# Fitting an antibody to a DUF2185 protein

This site asks a binder to bury greasy side chains, including phenylalanine, methionine and isoleucine on β-strands, while accommodating the acidic loops around them. Nonpolar surface gains from being covered, but a carboxylate needs water or a polar partner. The target is a DUF2185 domain-containing protein from Nitrospirota, possibly a single domain of it, and the binder is an antibody Fv.

Target: MHTWQFKEDRNLAVFCLRSIVKAGAVSLYGSHDSEDGMWQFLDGTEPTEPNAMIISLGEVVDLDPTVVELAGLPPGWYTMRSSRNDEWVFRKTERAGA

Starting Fv: VH: DVHLQESGPGLVKPSQSLSLTCYVTGYSITRKRLWTWIRQFPGNKLEWMGYIFKIGIAFYNPSLKNRISITRDTSKNQFFLKLNSVTAEDTASYYCAAGGYERAFGAYYWGQGTTLTVSS VL: QIVLTQSPAIMSASPGEKVTLTCSASSTISSAFLYWYQQKPGSSPKLWIYSTDELESGVPARFSGSGSGTSYSLTISSLEAEDGASYFCHQGSGNILTFGGGTKLEIK

Folding the sequences together gives this model.
């Protein structure tokens, strides 16, 4: 059973995609904004108005427990993986979010 | 110490467009808030109209689809509502509101509201 | 679109009574995004309860929220005269926010 490791509450609103939440797409990208602390969980595509979705952090982790491994991602960093079975790779965001 | 205030015309004729401005002070609209429009009809029923998120993506009530636009001007720290093709059914008090990530969609900050009447 | 039903539209109760207001959803909603607002005449709504059971700052401890799935409630353990107001539930599942029709609580 996965232990909650995020500093943030399960009820925190986070940015995600309808494709991940509704259609089984895999979370392949995560970021933690340096300015406002916002978490994003994406499938490697850019968000669009039809595909963008806000859900709770708890719901994201319930859909994919491996996302809890991102709890240590510092603000101003992002992470990627190639597939559900690959390890997350953490990188510092050099281009401030636009 | 966030303050919101609506501004708009008060009276609009049927088939015209409604345009409202929300003036935001004490906080940047590019930060942690969901910047929201809500209206309240005669008889007190509340309707969420839409919100704009910090990166400029807007989310709308499907019942208003094709008539509504929510935009912002970050240089003025303002966000806007445009509602096209209004009818008498759009007569309501209009509020701008803001939630935060800690409250998610819960609107903690509200403007005082502005009444809009749609009449010939 | 998820419909929130609050019945009855008007409820009367006396000071000291326990009052429970209900909010039923047409399908399962996220309890993380279930809210209650209090509104008094002439004022904007005020966020009262968030995430189903979290009291907003300044809300008296006699208020509580509960529920899950499609059934939610706001309870006042011992009604006070100042609690007379309209109470609205609100939800944000799927990013399509909806309000209940409200219950007006009148103090006898």
């Amino acid at each position: 059973m996965h232990t909650w490791q995020f500093k943030e509450d399960r009820n925190l609103a986070v940015f995600c995609l309808r494709s991940i939440v509704k259609a089984g797409a895999v979370s392949l990208y995560g970021s933690h904004d340096s300015e406002d602390g916002m978490w994003q969980f994406l499938d490697g595509t850019e968000p669009t108005e039809p595909n963008a979705m806000i859900i709770s952090l708890g719901e994201v982790v319930d859909l994919d427990p491996t996302v809890v491994e991102l709890a240590g991602l510092p603000p101003g960093w992002y992470t990627m993986r190639s597939s559900r079975n690959d390890e997350w790779v953490f990188r510092k965001t050099e281009r401030a979010g636009a | 110490d966030v303050h919101l205030q609506e501004s708009g015309p008060g009276l609009v004729k049927p088939s015209q467009s409604l345009s409202l401005t929300c003036y935001v002070t004490g906080y940047s609209i590019t930060r942690k808030r969901l910047w929201t429009w809500i209206r309240q009809f005669p008889g007190n029923k509340l309707e969420w109209m839409g919100y704009i998120f910090k990166i400029g993506i807007a989310f709308y009530n499907p019942s208003l689809k094709n008539r509504i636009s929510i935009t912002r001007d970050t240089s003025k720290n303002q966000f806007f509502l445009k509602l096209n093709s209004v009818t008498a059914e759009d007569t309501a008090s209009y509020y701008c509101a803001a939630g935060g990530y800690e409250r998610a969609f819960g609107a903690y900050y509200w403007g005082q509201g502005t009444t809009l009447t749609v009449s010939s | 679109q998820i419909v929130l039903t609050q019945s009855p539209a008007i409820m009367s109760a006396s000071p000291g009574e326990k009052v429970t207001l209900t909010c039923s959803a047409s399908s399962t909603i996220s309890s993380a995004f279930l809210y209650w607002y209090q509104q008094k005449p002439g004022s904007s709504p005020k966020l009262w309860i968030y995430s189903t059971d979290e009291l907003e700052s300044g809300v008296p401890a006699r208020f509580s929220g509960s529920g899950s799935g499609t059934s939610y409630s706001l309870t006042i353990s011992s009604l006070e005269a100042e609690d007379g107001a309209s109470y609205f539930c609100h939800q944000g599942s799927g990013n399509i926010l909806t309000f209940g029709g409200g219950t007006k609580l009148e103090i006898k």

Every structure and outcome here is computed, and none comes from a binding experiment. H: and L: mark the antibody's heavy and light chains, each numbered sequentially; residues without a prefix belong to the target.

## Step 1: H:60

We begin with Y to V at position H:60, in CDR-H2, where the tyrosine only grazes E49. Predicted binding is essentially unchanged, and the starting design remains the running best. Valine makes no consistent contact, so the ring probably contributes little.

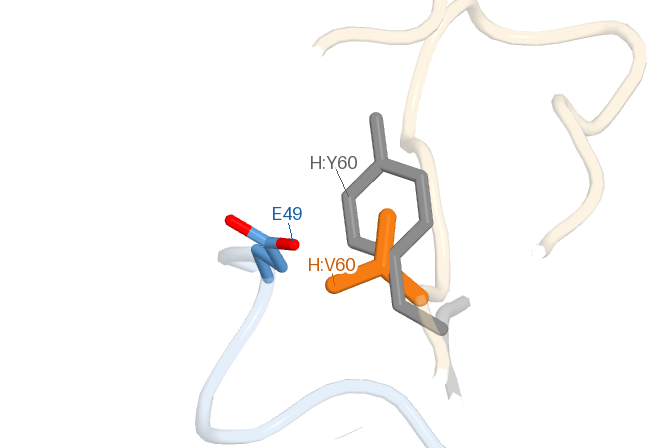
Y to V at H:60 near E49, with the old side chain gray, the new one orange and target residues blue. These views use one predicted model apiece and draw its polar contacts as dashes; the text follows the consensus of the predictions, so the two can differ.

## Step 2: H:53, H:54 and H:57

CDR-H2 takes F to L at position H:53, K to N at H:54 and I to L at H:57. H:F53 lies against F15, M38 and I54; H:K54 touches M38 and forms a salt bridge with D36; H:I57 meets F15, E49 and A52.

The variant is a poorer predicted binder and is dropped. It cannot be placed reliably on the target, and the swaps' effects cannot be separated.

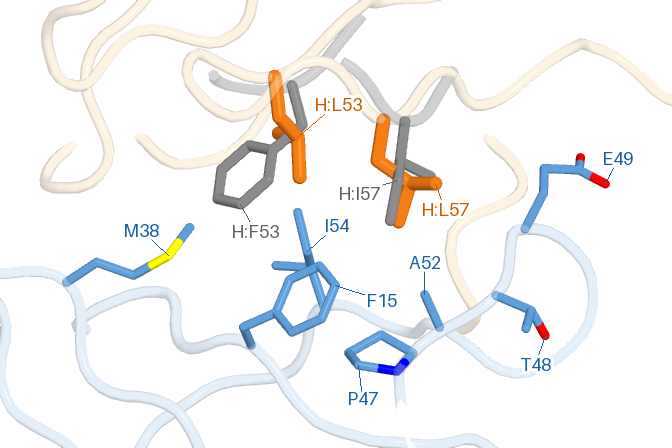
I to L at H:57 and F to L at H:53, with F15, M38, I54 and the P47–A52 region.

## Step 3: L:30

Next comes S to F at position L:30, a CDR-L1 serine just within reach of E59. This design is predicted to bind more weakly, so serine stays. The modelled complex is too uncertain to interpret, though a bulky nonpolar ring may suit this acidic edge poorly.

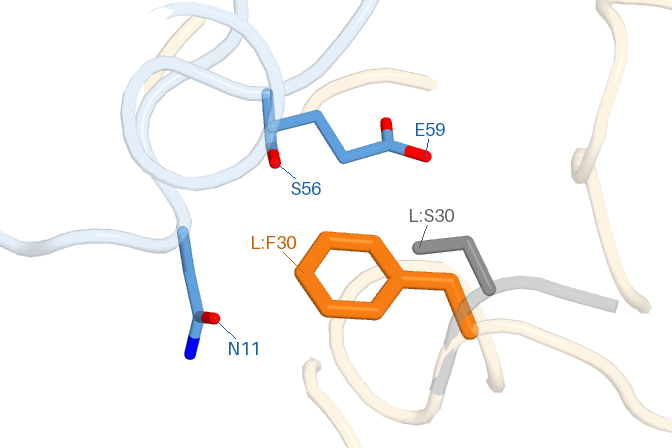
S to F at L:30, with N11, S56 and E59.

## Step 4: H:51

The swap is Y to T at position H:51, whose CDR-H2 tyrosine brushes I54. The result is a far better predicted binder and becomes the running best.

Threonine itself has no lasting contact with the target, but H:F59 and L:F33 now reach I54, and H:I57 reaches P47. Removing the large ring plausibly lets its neighbours settle onto the hydrophobic strand.

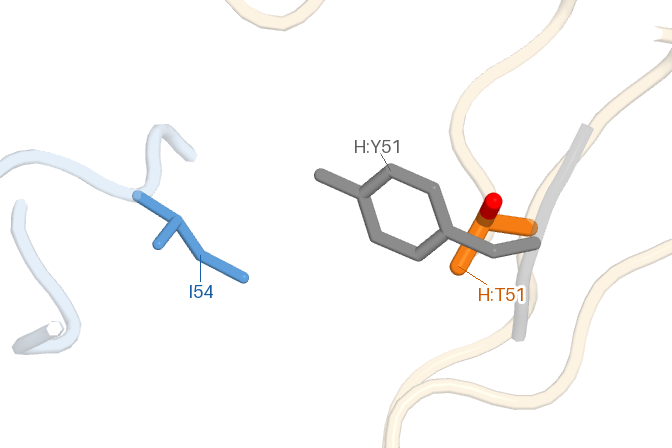
Y to T at H:51, beside I54.

## Step 5: L:95

CDR-L3 receives N to T at position L:95. The asparagine rests against M53 and I54 and hydrogen-bonds to the I54 backbone. Predicted binding is much weaker, and asparagine is kept.

No dependable model of the complex emerges. Threonine is polar too, but its shorter, branched side chain may be unable to reach the backbone as the amide does.

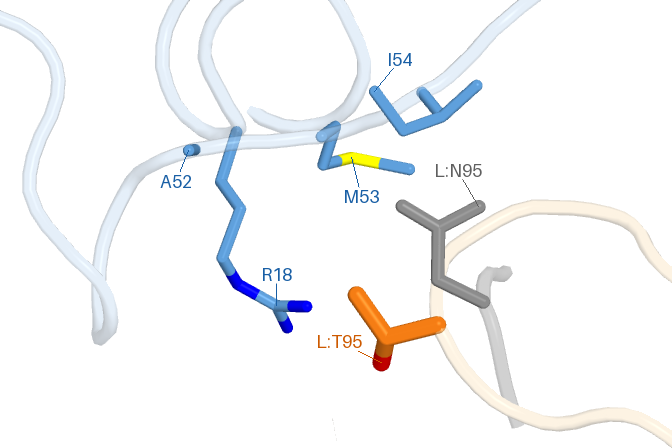
N to T at L:95, with R18, A52, M53 and I54.

## Step 6: H:57, L:32 and L:51

Here we have I to V at position H:57, A to V at L:32 and S to E at L:51. H:I57 lies along P47, E49 and A52, while L:A32 in CDR-L1 and L:S51 in CDR-L2 both touch N11.

The combination is a much poorer predicted binder and is set aside, its position on the target unresolved. Crowding around N11 or a shorter reach at H:57 could be responsible.

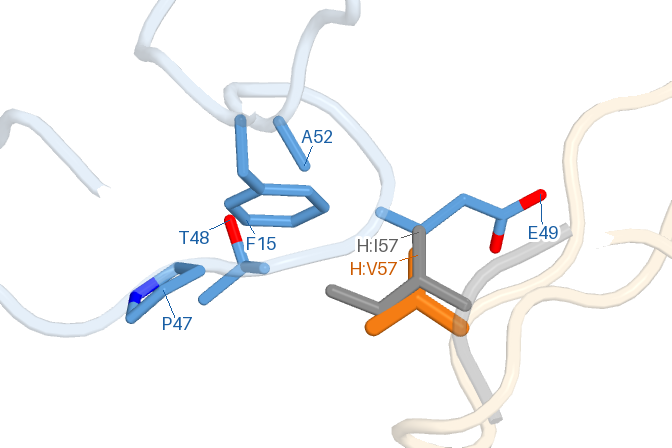
I to V at H:57, with F15, P47, T48, E49 and A52.

## Step 7: H:32

In CDR-H1, the swap is K to F at position H:32, where lysine contacts D36 and M38. Predicted binding holds level, and the running best stands.

Phenylalanine keeps those partners, reaches A13 and hydrogen-bonds to D36 through its backbone, while H:K54 picks up M38. The added contacts bring no evident advantage, and the positive charge here seems dispensable.

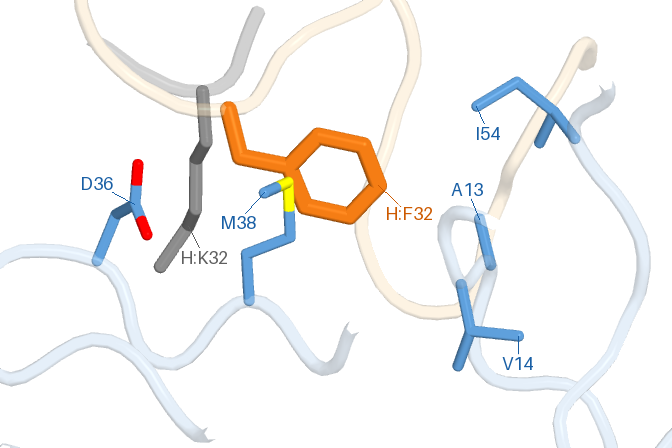
K to F at H:32, with A13, V14, D36, M38 and I54.

## Step 8: H:54

Now K to N at position H:54 is tried alone, replacing the lysine that pairs with D36. The variant is predicted to bind more weakly and is not retained.

A hydrogen bond to D36 replaces the salt bridge. H:F53 also loses M38, H:F59 loses I54 and H:Y101 loses L12, so the cost in this background may come partly from looser packing elsewhere.

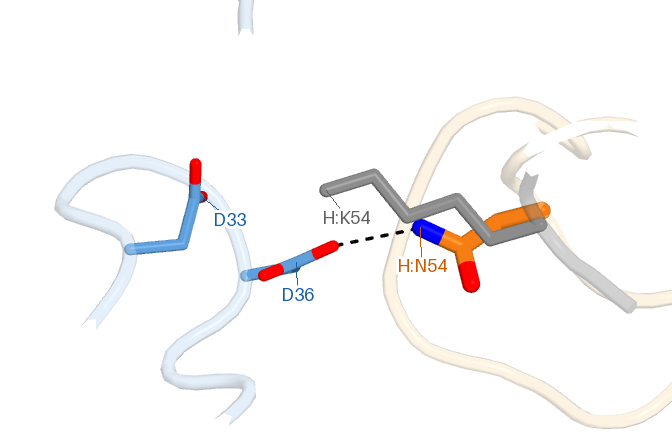
K to N at H:54, with D33 and D36.

## Step 9: H:104

We turn to CDR-H3 and A to S at position H:104, where alanine just skims A13. This is a far poorer predicted binder, so alanine remains.

Serine hydrogen-bonds to the N11 backbone, H:F105 gains A13, and L:N95 bonds to the A52 backbone. However, H:F59 and L:N95 both lose their packing against I54, which may outweigh those gains in this design.

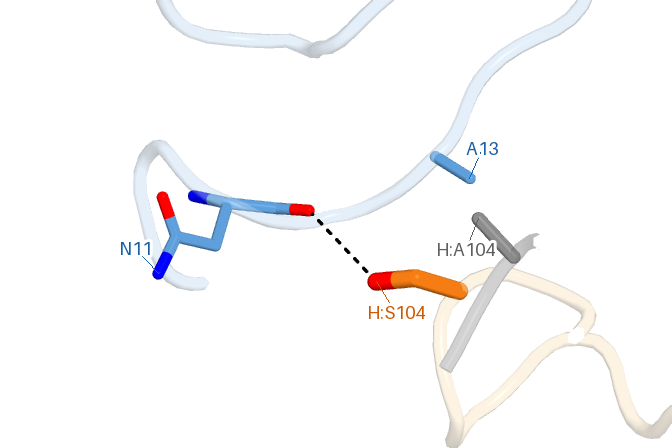
A to S at H:104, with N11 and A13.

## Step 10: H:104

The same alanine beside A13 is changed again, by A to K at position H:104. The design is predicted to bind much more weakly and is discarded.

Lysine finds no stable partner. H:Y60 gains E49 and L:N95 bonds to the A52 backbone, but H:I57 leaves A52, H:Y101 leaves L12, and the L:G94 backbone loses its hydrogen bond to R18. Such scattered changes suggest that the whole Fv shifts.

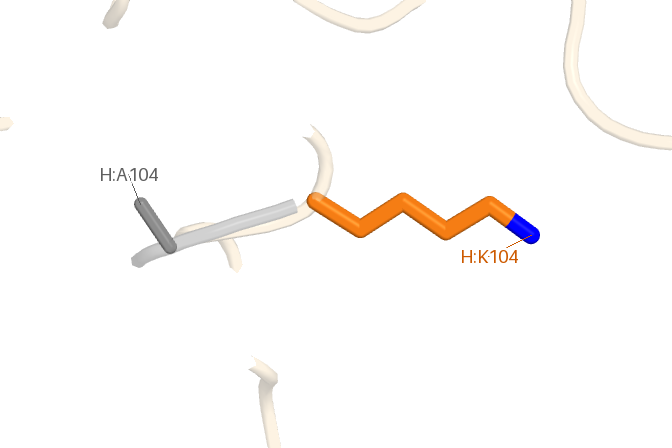
A to K at H:104, with the old binder laid onto the new pose and no target residue close enough to draw.

## Step 11: H:51, H:53 and H:57

This step combines T to Y at position H:51, F to I at H:53 and I to M at H:57. H:T51 stands clear of the target, H:F53 covers F15, M38 and I54, and H:I57 meets P47, E49 and A52. Predicted binding weakens sharply, and none of the swaps is kept.

Tyrosine contacts I54 while H:F59 and L:F33 lose it, consistent with the crowding inferred in step 4. H:I53 retains only F15, H:M57 trades A52 for T48, and H:Y101 loses L12. Any of the swaps may contribute.

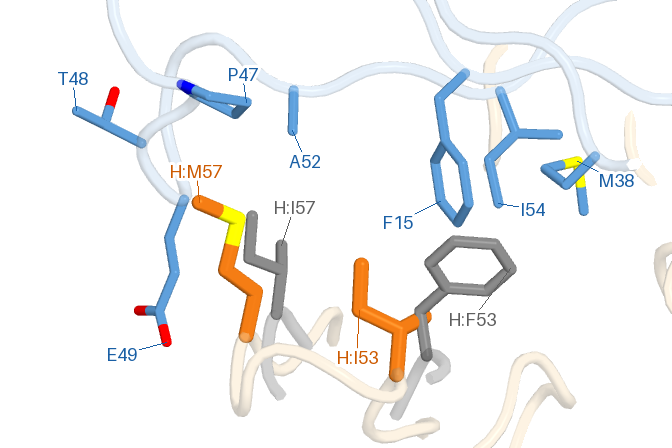
I to M at H:57 and F to I at H:53, with F15, M38, I54 and the P47–A52 region.

## Step 12: L:51

The swap is S to A at position L:51, next to N11. The predictions show no real difference, and serine stays. Alanine touches N11 too, suggesting that the hydroxyl is not needed.

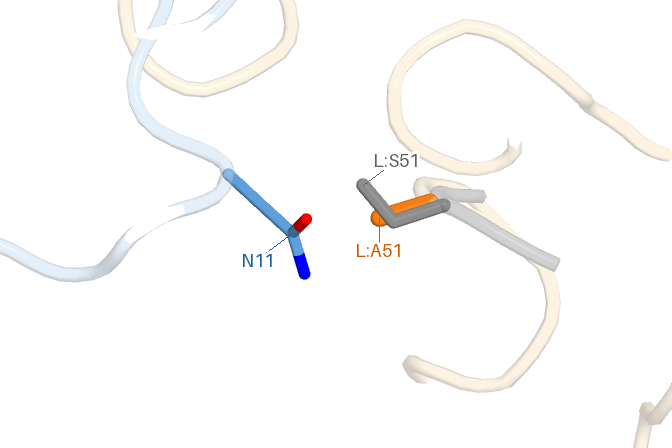
S to A at L:51, beside N11.

## Step 13: H:57, H:58 and L:30

The swaps are I to N at position H:57, A to H at H:58 and S to Y at L:30. Isoleucine sits against P47, E49 and A52; the alanine and serine lightly touch E49 and E59, respectively.

A much poorer predicted binder results and is dropped. With no trustworthy complex to inspect, lost hydrophobic contact and added bulk near the glutamates are both only possibilities.

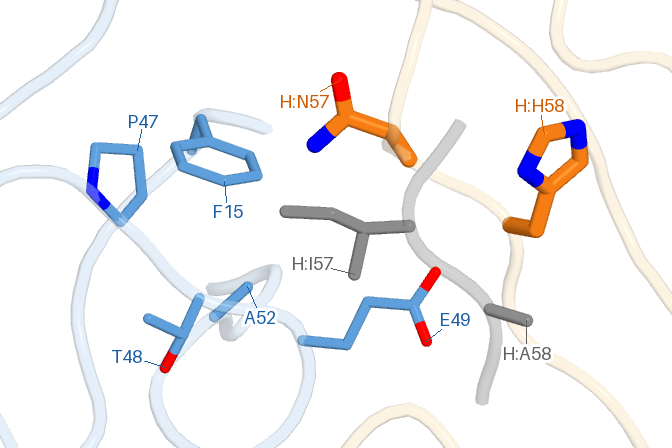
I to N at H:57 and A to H at H:58, with F15, P47, T48, E49 and A52.

## Step 14: H:33, H:54 and L:92

This variant carries R to V at position H:33 in CDR-H1, K to N at H:54, and G to L at L:92 in CDR-L3. Neither the arginine nor the glycine holds a contact, while the lysine pairs with D36. It is predicted to bind more tightly and becomes the running best.

H:V33 now lies against D36 and M38, L:L92 reaches I54, and H:N54 hydrogen-bonds to D36. H:F59 gains F15, H:Y101 gains D36 and H:F105 gains A13, while H:K32 loses D36, H:F53 loses M38 and H:I57 loses A52. Since the asparagine alone was unfavorable, the new nonpolar side chains plausibly compensate, though neither is tested separately.

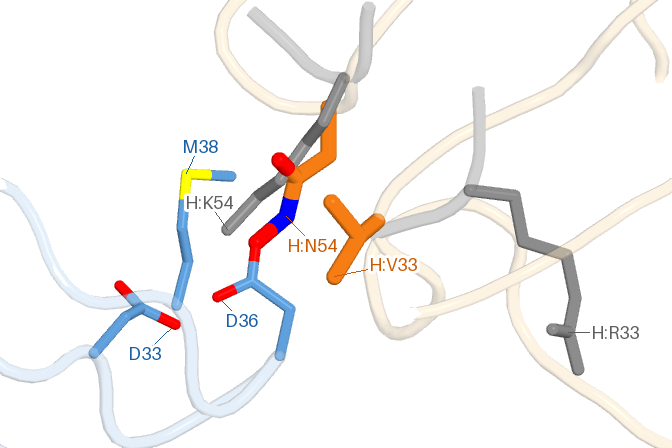
K to N at H:54 and R to V at H:33, with D33, D36 and M38.

## Step 15: H:30, H:57 and L:32

We next see T to S at position H:30, I to T at H:57 and A to L at L:32. The CDR-H1 threonine grazes E35 and D36, H:I57 follows P47, T48 and E49, and L:A32 touches N11.

The design is predicted to bind far more weakly and goes no further. Its placement is uncertain, but as in step 6, it pairs a smaller H:57 with a larger L:32, and either could matter.

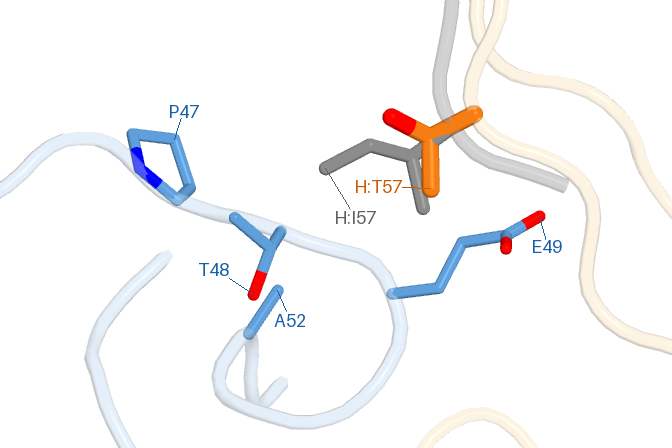
I to T at H:57, with the variant laid onto the earlier design's pose beside P47, T48, E49 and A52.

## Step 16: H:101

CDR-H3 takes Y to V at position H:101, where tyrosine contacts L12, D36 and G37. This is a better predicted binder and takes over as the running best.

Valine keeps L12 and G37 and exchanges D36 for M38. A compact aliphatic side chain probably suits the leucine and methionine while leaving the carboxylate less crowded.

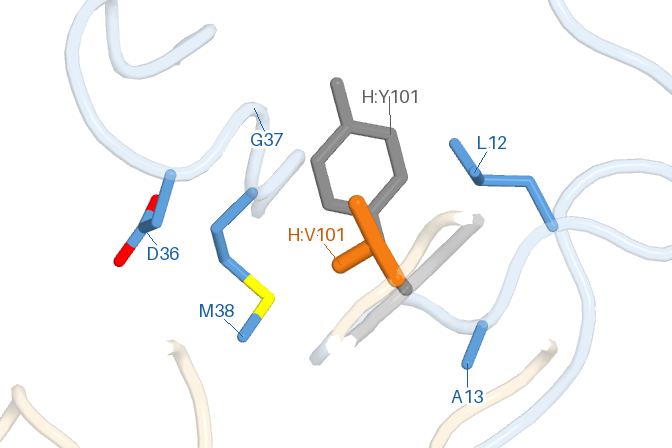
Y to V at H:101, with L12, A13, D36, G37 and M38.

## Step 17: H:58, H:100 and H:104

The swaps are A to T at position H:58, G to T at H:100 and A to S at H:104. H:A58 skims E49, H:G100 has no regular partner, and H:A104 brushes N11 and A13. Predicted binding is about the same, so the running best is retained.

Neither threonine adds a contact, and serine again bonds to the N11 backbone. The heavy penalty of step 9 is absent, so serine's effect apparently depends on the surrounding residues.

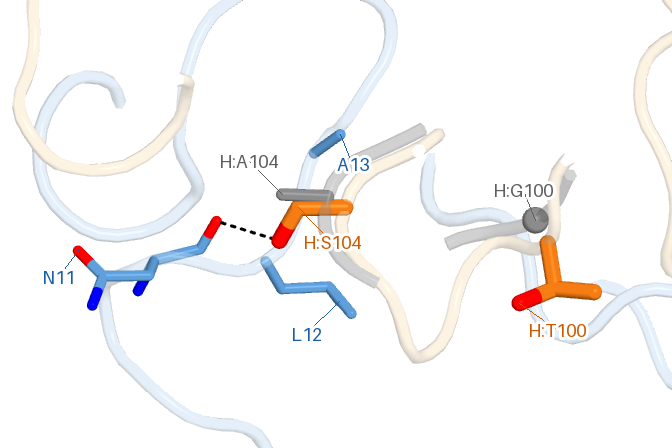
A to S at H:104 and G to T at H:100, with N11, L12 and A13.

## What this target wants

The best design is that of step 16, carrying H:V33, H:T51, H:N54, H:V101 and L:L92. It is a far better predicted binder than the start, with a confidently modelled interface.

Final Fv: VH: DVHLQESGPGLVKPSQSLSLTCYVTGYSITRKVLWTWIRQFPGNKLEWMGTIFNIGIAFYNPSLKNRISITRDTSKNQFFLKLNSVTAEDTASYYCAAGGVERAFGAYYWGQGTTLTVSS VL: QIVLTQSPAIMSASPGEKVTLTCSASSTISSAFLYWYQQKPGSSPKLWIYSTDELESGVPARFSGSGSGTSYSLTISSLEAEDGASYFCHQLSGNILTFGGGTKLEIK

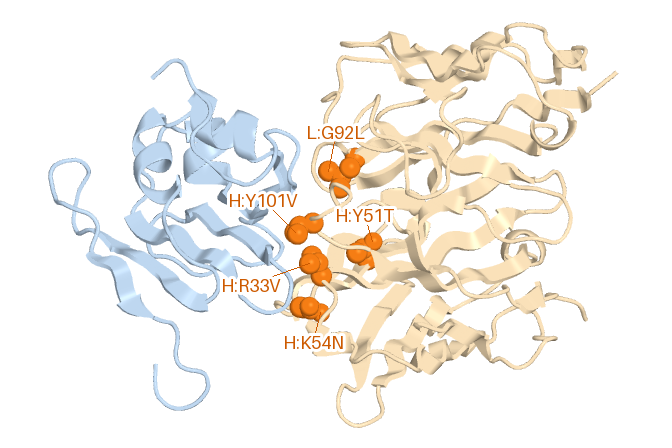
The final complex, with the target pale blue, the binder pale orange and side chains that differ from the start as orange spheres.

The predictions favor hydrophobic cover for the strands. Aromatic H:F53, H:F59, H:F105 and L:F33 surround I54 together with L:L92, and a small residue at H:51 seems to give them room. H:I55 helps cover F15, and compact valines at H:33 and H:101 meet M38. Isoleucine is the safest choice at H:57, along P47 to E49, although its unsuccessful replacements all came with other swaps.

At the polar margins, the models favor asparagine at L:95, which bonds to the backbone of A52 and I54, and a partner for D36 at H:54, where asparagine succeeds only alongside other changes. Small residues at L:32 and L:51 fit beside N11, while L:E54 remains near the like charge of D9, an untested liability.

The predictions argue against tyrosine at H:51, threonine at L:95, lysine at H:104 and aromatic bulk at L:30, and against trading packing on I54 for an extra hydrogen bond.